Q: What is the target?

A: It is a cysteine hydrolase from Bacillota, or possibly one domain of that protein. The design is a 68-residue minibinder.

Q: What are the starting sequences?

A: The target: MKKALLIIDVQNDYFPNGKCQLYKPEIALNTIKDLLKIFRKQNLPIIYIRHESIHGTFFNPNTNGVQIHNDIKPLDTETVIVKHYPNSFYETNLQNKLVEIEVTKLVVCGMMTHMCIDTTIRAAKDYGYEITLISNGCATKELKWNGVNIPADTVQSIFMASLNQKFANVITSTEFLSNEITR

The starting binder: SEEERLLEEFLRTYRALRRLAKERGVNDDEIEHAVGRLLVRVRENGGASREDVREMRRLYELFDRRHR

Q: Where is the site?

A: It lies mostly on two helical stretches of the target, one running from Glu26 to Lys41 and the other from Thr174 to Thr182. Target Ile38, Leu177 and Ile181 offer hydrophobic surface, with polar and charged residues such as Asp34, Thr174, Glu175 and Ser178 around them. The binder meets this site mainly through its first two helices.

All structures and binding effects here are computed, not measured, and may be mistaken. Each step makes one mutation in the binder and compares it with the parent sequence, the best design up to that point.

Q: Does p.Tyr14Asn hurt the binder's binding?

A: Yes, it is predicted to hurt, so the parent sequence stays. Tyr14, in the first helix, hydrogen bonds to target Thr174 and to the backbone of Thr174 and Glu175, while resting against Thr174 and Ser178. Asn makes only a hydrogen bond to Ser178, and binder Arg18 loses its salt bridge to target Glu175. The new contacts that appear elsewhere apparently cannot make up for the ring's reach and surface.

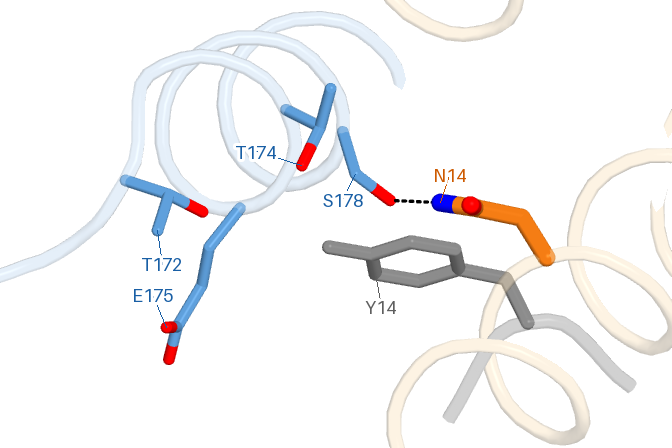
Binder p.Tyr14Asn near target Thr174, Glu175 and Ser178, with the old side chain in gray, the new one in orange and target residues in blue. Only one of the repeated predictions is pictured each time, with dashes for its possible hydrogen bonds; some don't hold up in repeat predictions, and the text doesn't count them.

Q: Would the p.Leu7Tyr variant hurt the binder's grip on the target?

A: Yes, it is expected to weaken binding severely, and it is dropped. Leu7, early in the first helix, lies against target Ile181. With Tyr there, no reliable bound arrangement emerges. A large, rigid ring may be hard to accommodate, though there are no dependable contacts to confirm that.

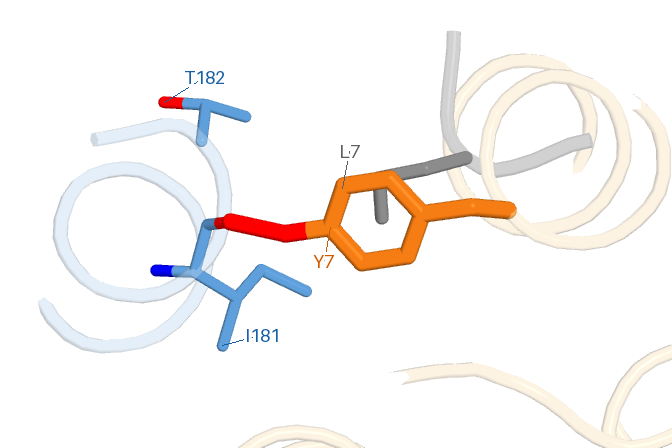
Binder p.Leu7Tyr beside target Ile181 and Thr182.

Q: Does binding survive p.Arg18Asn intact?

A: Yes, and it is predicted to improve. Arg18, in the first helix, forms a salt bridge with target Glu175. Asn stays against that glutamate and hydrogen bonds to it, while binder Lys22 takes over the salt bridge. Binder Asp29 also gains contacts with target Lys24 and Ile27, although some around target Thr172 and Asn136 are lost. The shorter side chain may leave room for two partners at Glu175. This variant becomes the parent sequence.

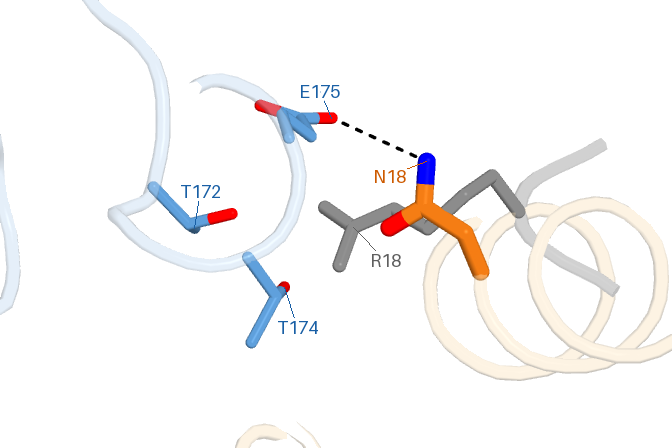
Binder p.Arg18Asn with target Thr172, Thr174 and Glu175.

Q: What is the outcome of p.Leu11Ser for complex formation with the target?

A: Complex formation is predicted to be strongly disfavoured, so Leu stays. Leu11, in the first helix, makes hydrophobic contact with target Ile181. Ser only grazes target Thr182, and the salt bridge from binder Asp29 to target Lys24 disappears. A small polar side chain probably leaves Ile181 poorly covered.

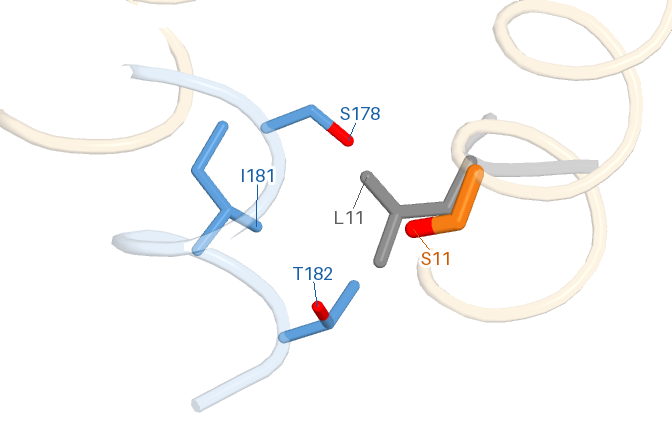
Binder p.Leu11Ser near target Ser178, Ile181 and Thr182.

Q: Does p.Leu7Lys hurt binding?

A: No, predicted binding is essentially unchanged. Lys keeps the contact that Leu7 has with target Ile181 and adds a hydrogen bond to its backbone. Its flexible carbon chain can plausibly stand in for leucine while the charged tip finds a polar partner. With no clear gain, the parent sequence keeps Leu7.

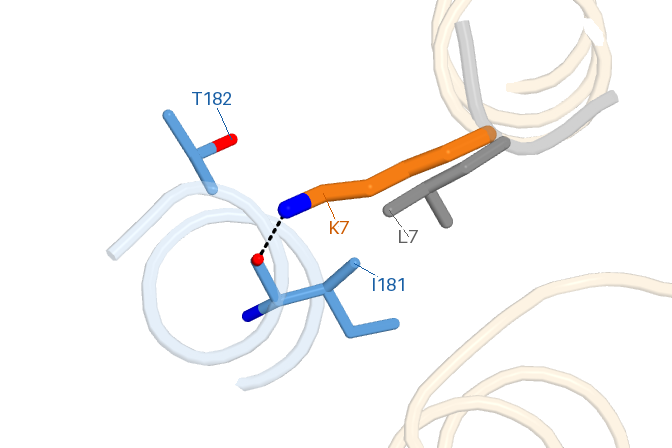
Binder p.Leu7Lys next to target Ile181 and Thr182.

Q: Would the p.Leu39Tyr variant loosen the binder's grip?

A: Yes, the predicted grip is far weaker, and the mutation is discarded. Leu39, in the second helix, nestles against target Thr174, Leu177, Ser178 and Ile181. The Tyr variant yields no trustworthy model of the complex. So enclosed a position probably lacks room for an aromatic ring and its hydroxyl.

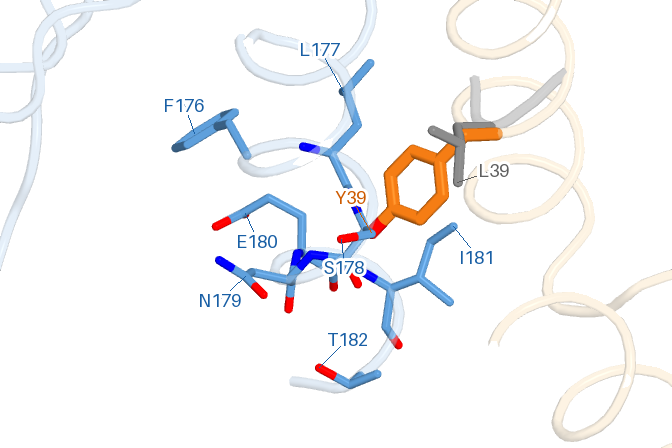
Binder p.Leu39Tyr laid onto the parent sequence's pose, near target Leu177, Ser178 and Ile181.

Q: Does binding survive p.Tyr14Asp intact?

A: No, it is predicted to weaken greatly, so Tyr stays. Like Asn, Asp trades the tyrosine's contacts around target Thr174 for a hydrogen bond to Ser178. Binder Asn18 also lets go of target Glu175, and binder Leu7 leaves target Ile181. Beyond the loss of the ring, a negative charge near Glu175 may add to the cost.

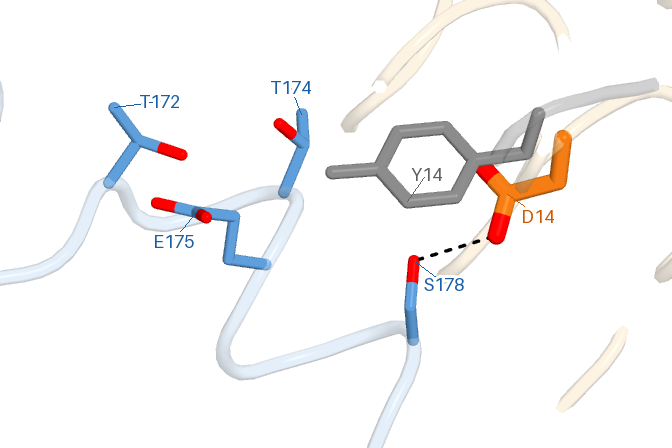
Binder p.Tyr14Asp with target Thr174, Glu175 and Ser178.

Q: How does p.Leu11Tyr affect complex formation?

A: It is predicted to be heavily disfavoured, and the parent sequence stands. Where Leu11 rests against target Ile181, Tyr leaves the binder without a dependable placement. Since Ser also fares badly, this position seems to need a medium-sized hydrophobic side chain.

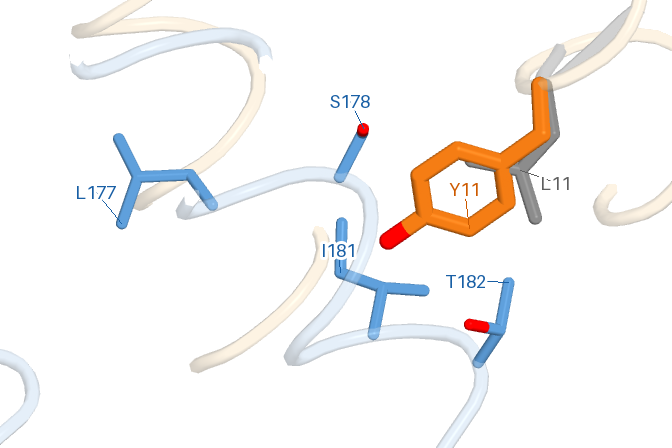
Binder p.Leu11Tyr overlaid on the parent sequence's pose, beside target Leu177, Ser178, Ile181 and Thr182.

Q: Does p.Leu39Val hurt binding?

A: Yes, it is predicted to hurt badly, and Leu is retained. No convincing complex is found to show what becomes of the leucine's contacts with target Thr174, Leu177, Ser178 and Ile181. Val is hydrophobic too, but shorter and less favourable in a helix. Together with Tyr, it suggests that this position depends on leucine's particular size and shape.

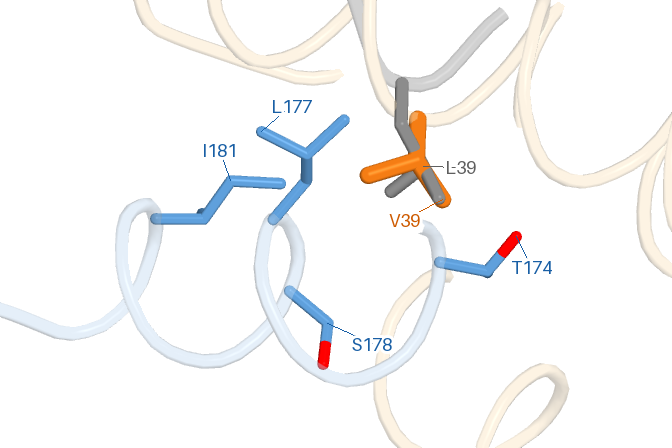
Binder p.Leu39Val among target Thr174, Leu177, Ser178 and Ile181.

Q: Would the p.His33Gln variant hurt the binder's hold on the target?

A: No, it is expected to improve it. His33, in the second helix, lies against target Asn30, and Gln does the same. Elsewhere, binder Asn18 loses some close contact with target Glu175, so the contacts do not explain the gain. Glutamine's greater tendency to form a helix is one possibility. Gln33 joins Asn18 in the parent sequence.

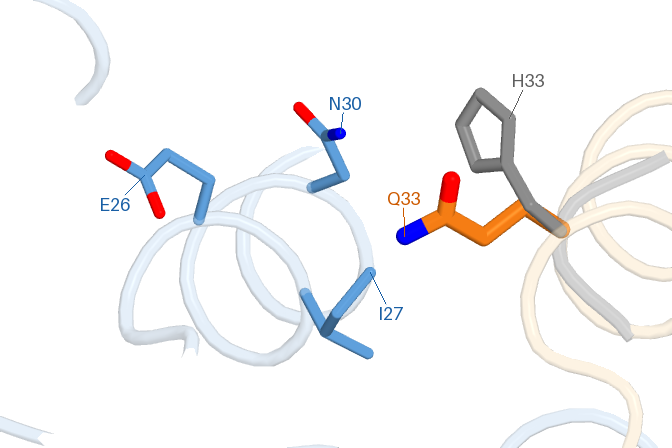
Binder p.His33Gln near target Glu26, Ile27 and Asn30.

Q: Does binding come through p.Gly36Phe intact?

A: No, it is predicted to weaken sharply, so Gly stays. Gly36, in the second helix, just brushes target Asp34, Thr174 and Leu177. Phe presses against these and reaches Ile38 and Ser173 too. But binder Leu7, Gln33 and Val40 lose contact with target Ile181, Asn30 and Asp34, respectively. Despite a new salt bridge from binder Glu44 to target Lys41, the ring seems to act as a wedge where the helix needs to lie close.

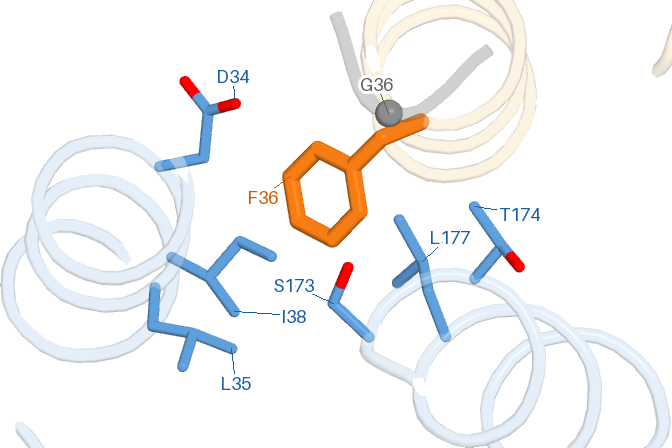
Binder p.Gly36Phe with target Asp34, Ile38, Ser173, Thr174 and Leu177.

Q: What does p.Arg37Thr do to complex formation?

A: It is predicted to leave it about the same, and the parent sequence keeps Arg. Both Arg and Thr at this second-helix position only skim target Asp34. The arginine makes no salt bridge to it, which may be why losing the charge costs so little.

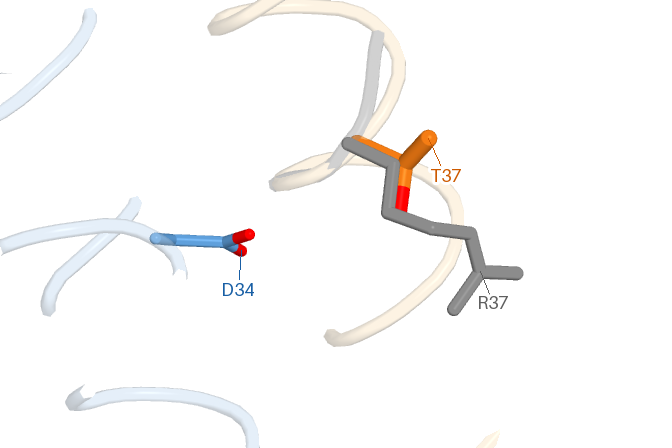
Binder p.Arg37Thr beside target Asp34.

Q: Does p.Arg43Leu hurt the binder's binding?

A: No, it is predicted to help. Arg43, late in the second helix, lies against target Ile38 and Ile181. Leu keeps those contacts and adds Leu177 and Glu180, although binder Leu39 loses touch with target Ile181 and binder Val40 with target Leu177. A compact nonpolar side chain probably suits this largely hydrophobic patch better than a long charged one. Leu43 is carried into the parent sequence.

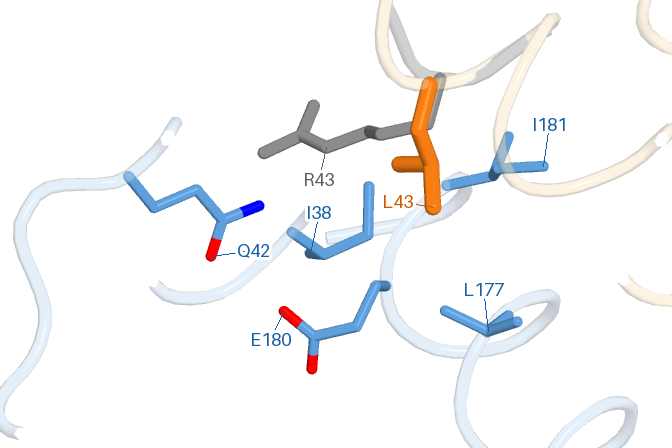
Binder p.Arg43Leu among target Ile38, Leu177, Glu180 and Ile181.

Q: Would the p.Leu43Ile variant weaken the binder's grip?

A: No, predicted binding holds steady. Ile still meets target Ile38, Leu177 and Ile181, giving up Glu180, while binder Tyr14 loses its hydrogen bond to the backbone of target Thr174. Covering the hydrophobic patch seems to matter more here than where the side chain branches. Leu43 remains in place.

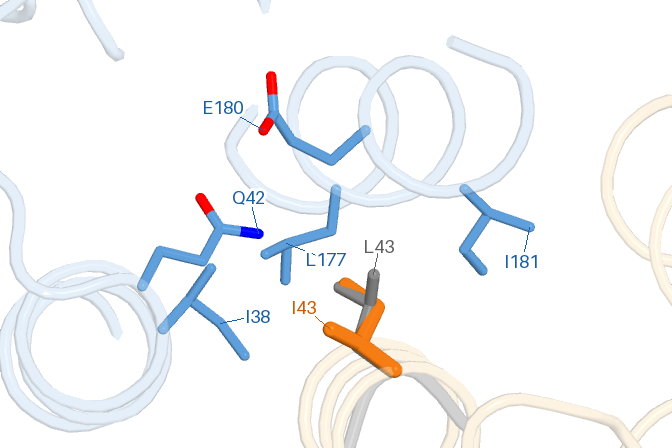
Binder p.Leu43Ile with target Ile38, Leu177, Glu180 and Ile181.

Q: Does binding survive p.Tyr14Ser intact?

A: No, it weakens in the prediction, and the mutation is set aside. The tyrosine's hydrogen bonds to target Thr174 and Glu175 vanish, leaving Ser in faint contact with Ser178. Binder Asn18 also loses its hydrogen bond to Glu175. Ser has a hydroxyl, but presumably cannot carry it far enough from the helix.

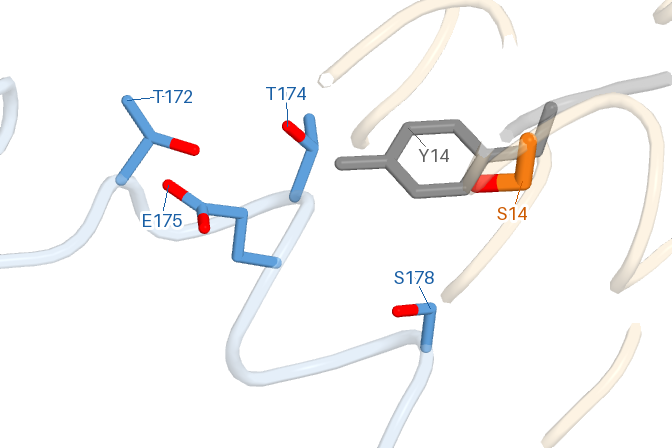
Binder p.Tyr14Ser near target Thr174, Glu175 and Ser178.

Q: What is the outcome of p.Val40Asp for complex formation?

A: Complex formation is predicted to be strongly disfavoured, so Val stays. Val40, in the second helix, sits against target Asp34, Lys37 and Ile38. Asp keeps only Lys37, through a salt bridge, and binder Leu43 comes away from target Ile38 and Leu177. The ion pair probably cannot repay the lost hydrophobic contact, especially with the negative charge of target Asp34 nearby.

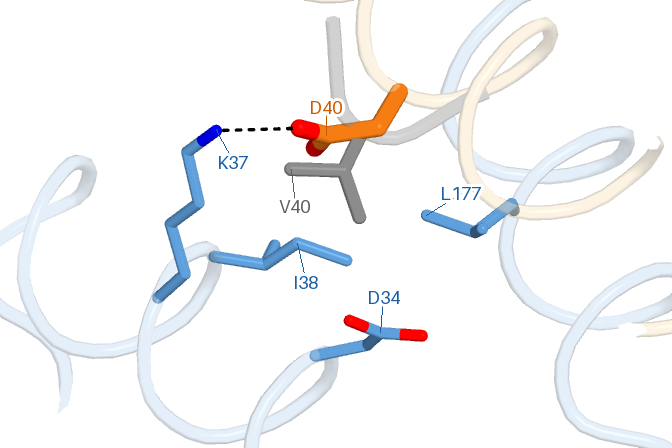
Binder p.Val40Asp with target Asp34, Lys37, Ile38 and Leu177.

Q: Does p.Tyr14Gln hurt binding?

A: Yes, it is predicted to hurt, and Tyr is kept. Gln is longer than Asn, yet it too hydrogen bonds only to target Ser178, giving up the tyrosine's hold around Thr174. Binder Asn18 again loses its hydrogen bond to target Glu175. These polar replacements all appear to lack tyrosine's combination of a broad ring and a distant hydroxyl.

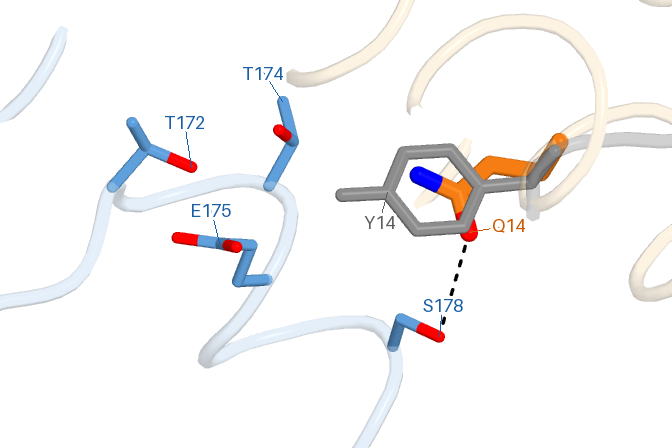
Binder p.Tyr14Gln beside target Thr174, Glu175 and Ser178.

Q: Would the p.Leu7Val variant hurt the binder's grip on the target?

A: No, binding is expected to hold steady, and the parent sequence is unchanged. Val only just reaches target Ile181, which Leu7 contacts more fully. Binder Leu11 gains contact with target Ser178, while binder Tyr14 loses its hydrogen bond to the backbone of target Thr174. Position 7 thus seems to contribute modestly, accepting Val or Lys though not the bulk of Tyr.

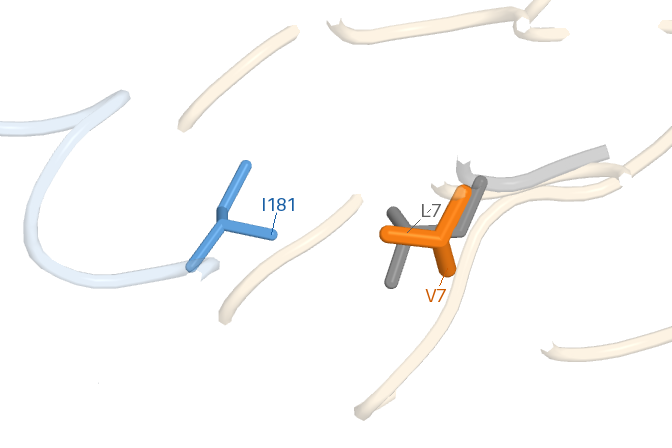
Binder p.Leu7Val next to target Ile181.

Q: Which design comes out best overall?

A: It is the one carrying p.Arg18Asn, p.His33Gln and p.Arg43Leu. It is predicted to bind far better than the starting design, and its interface is modelled with confidence.

Its sequence: SEEERLLEEFLRTYRALNRLAKERGVNDDEIEQAVGRLLVRVLENGGASREDVREMRRLYELFDRRHR

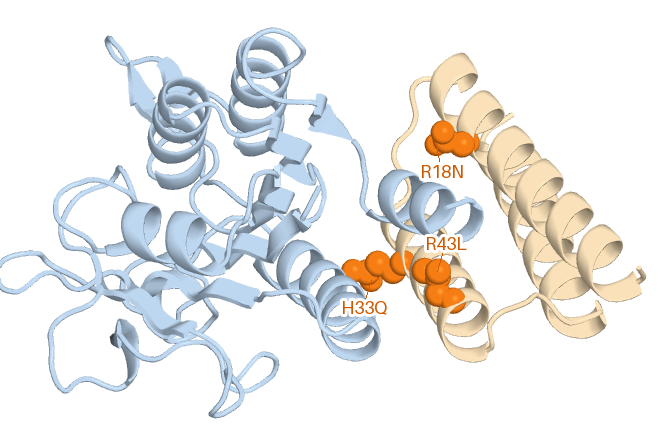
The whole final complex, with the target in pale blue, the binder in pale orange and the side chains that differ from the start as orange spheres.

Q: What does this target want from a binder?

A: The predictions favour well-fitted aliphatic side chains over target Ile38, Leu177 and Ile181 and their neighbours. That means Leu at binder positions 11 and 39, Val at 40, and Leu or Ile at 43. Gly36 seems to let the second helix lie close.

On the polar side, they favour binder Tyr14, which both rests against and hydrogen bonds to target Thr174. Target Glu175 is well served by Asn at binder position 18, with a salt bridge from binder Lys22, and Gln is preferred to His at binder position 33, beside target Asn30. There is more freedom at binder position 7, which takes Leu, Lys or Val, and at 37, which takes Arg or Thr.

The changes to avoid, according to the predictions, are aromatic rings at binder positions 7, 11, 36 and 39, shorter side chains in place of Leu11 or Leu39, smaller polar replacements for Tyr14, and a negative charge at 14 or 40.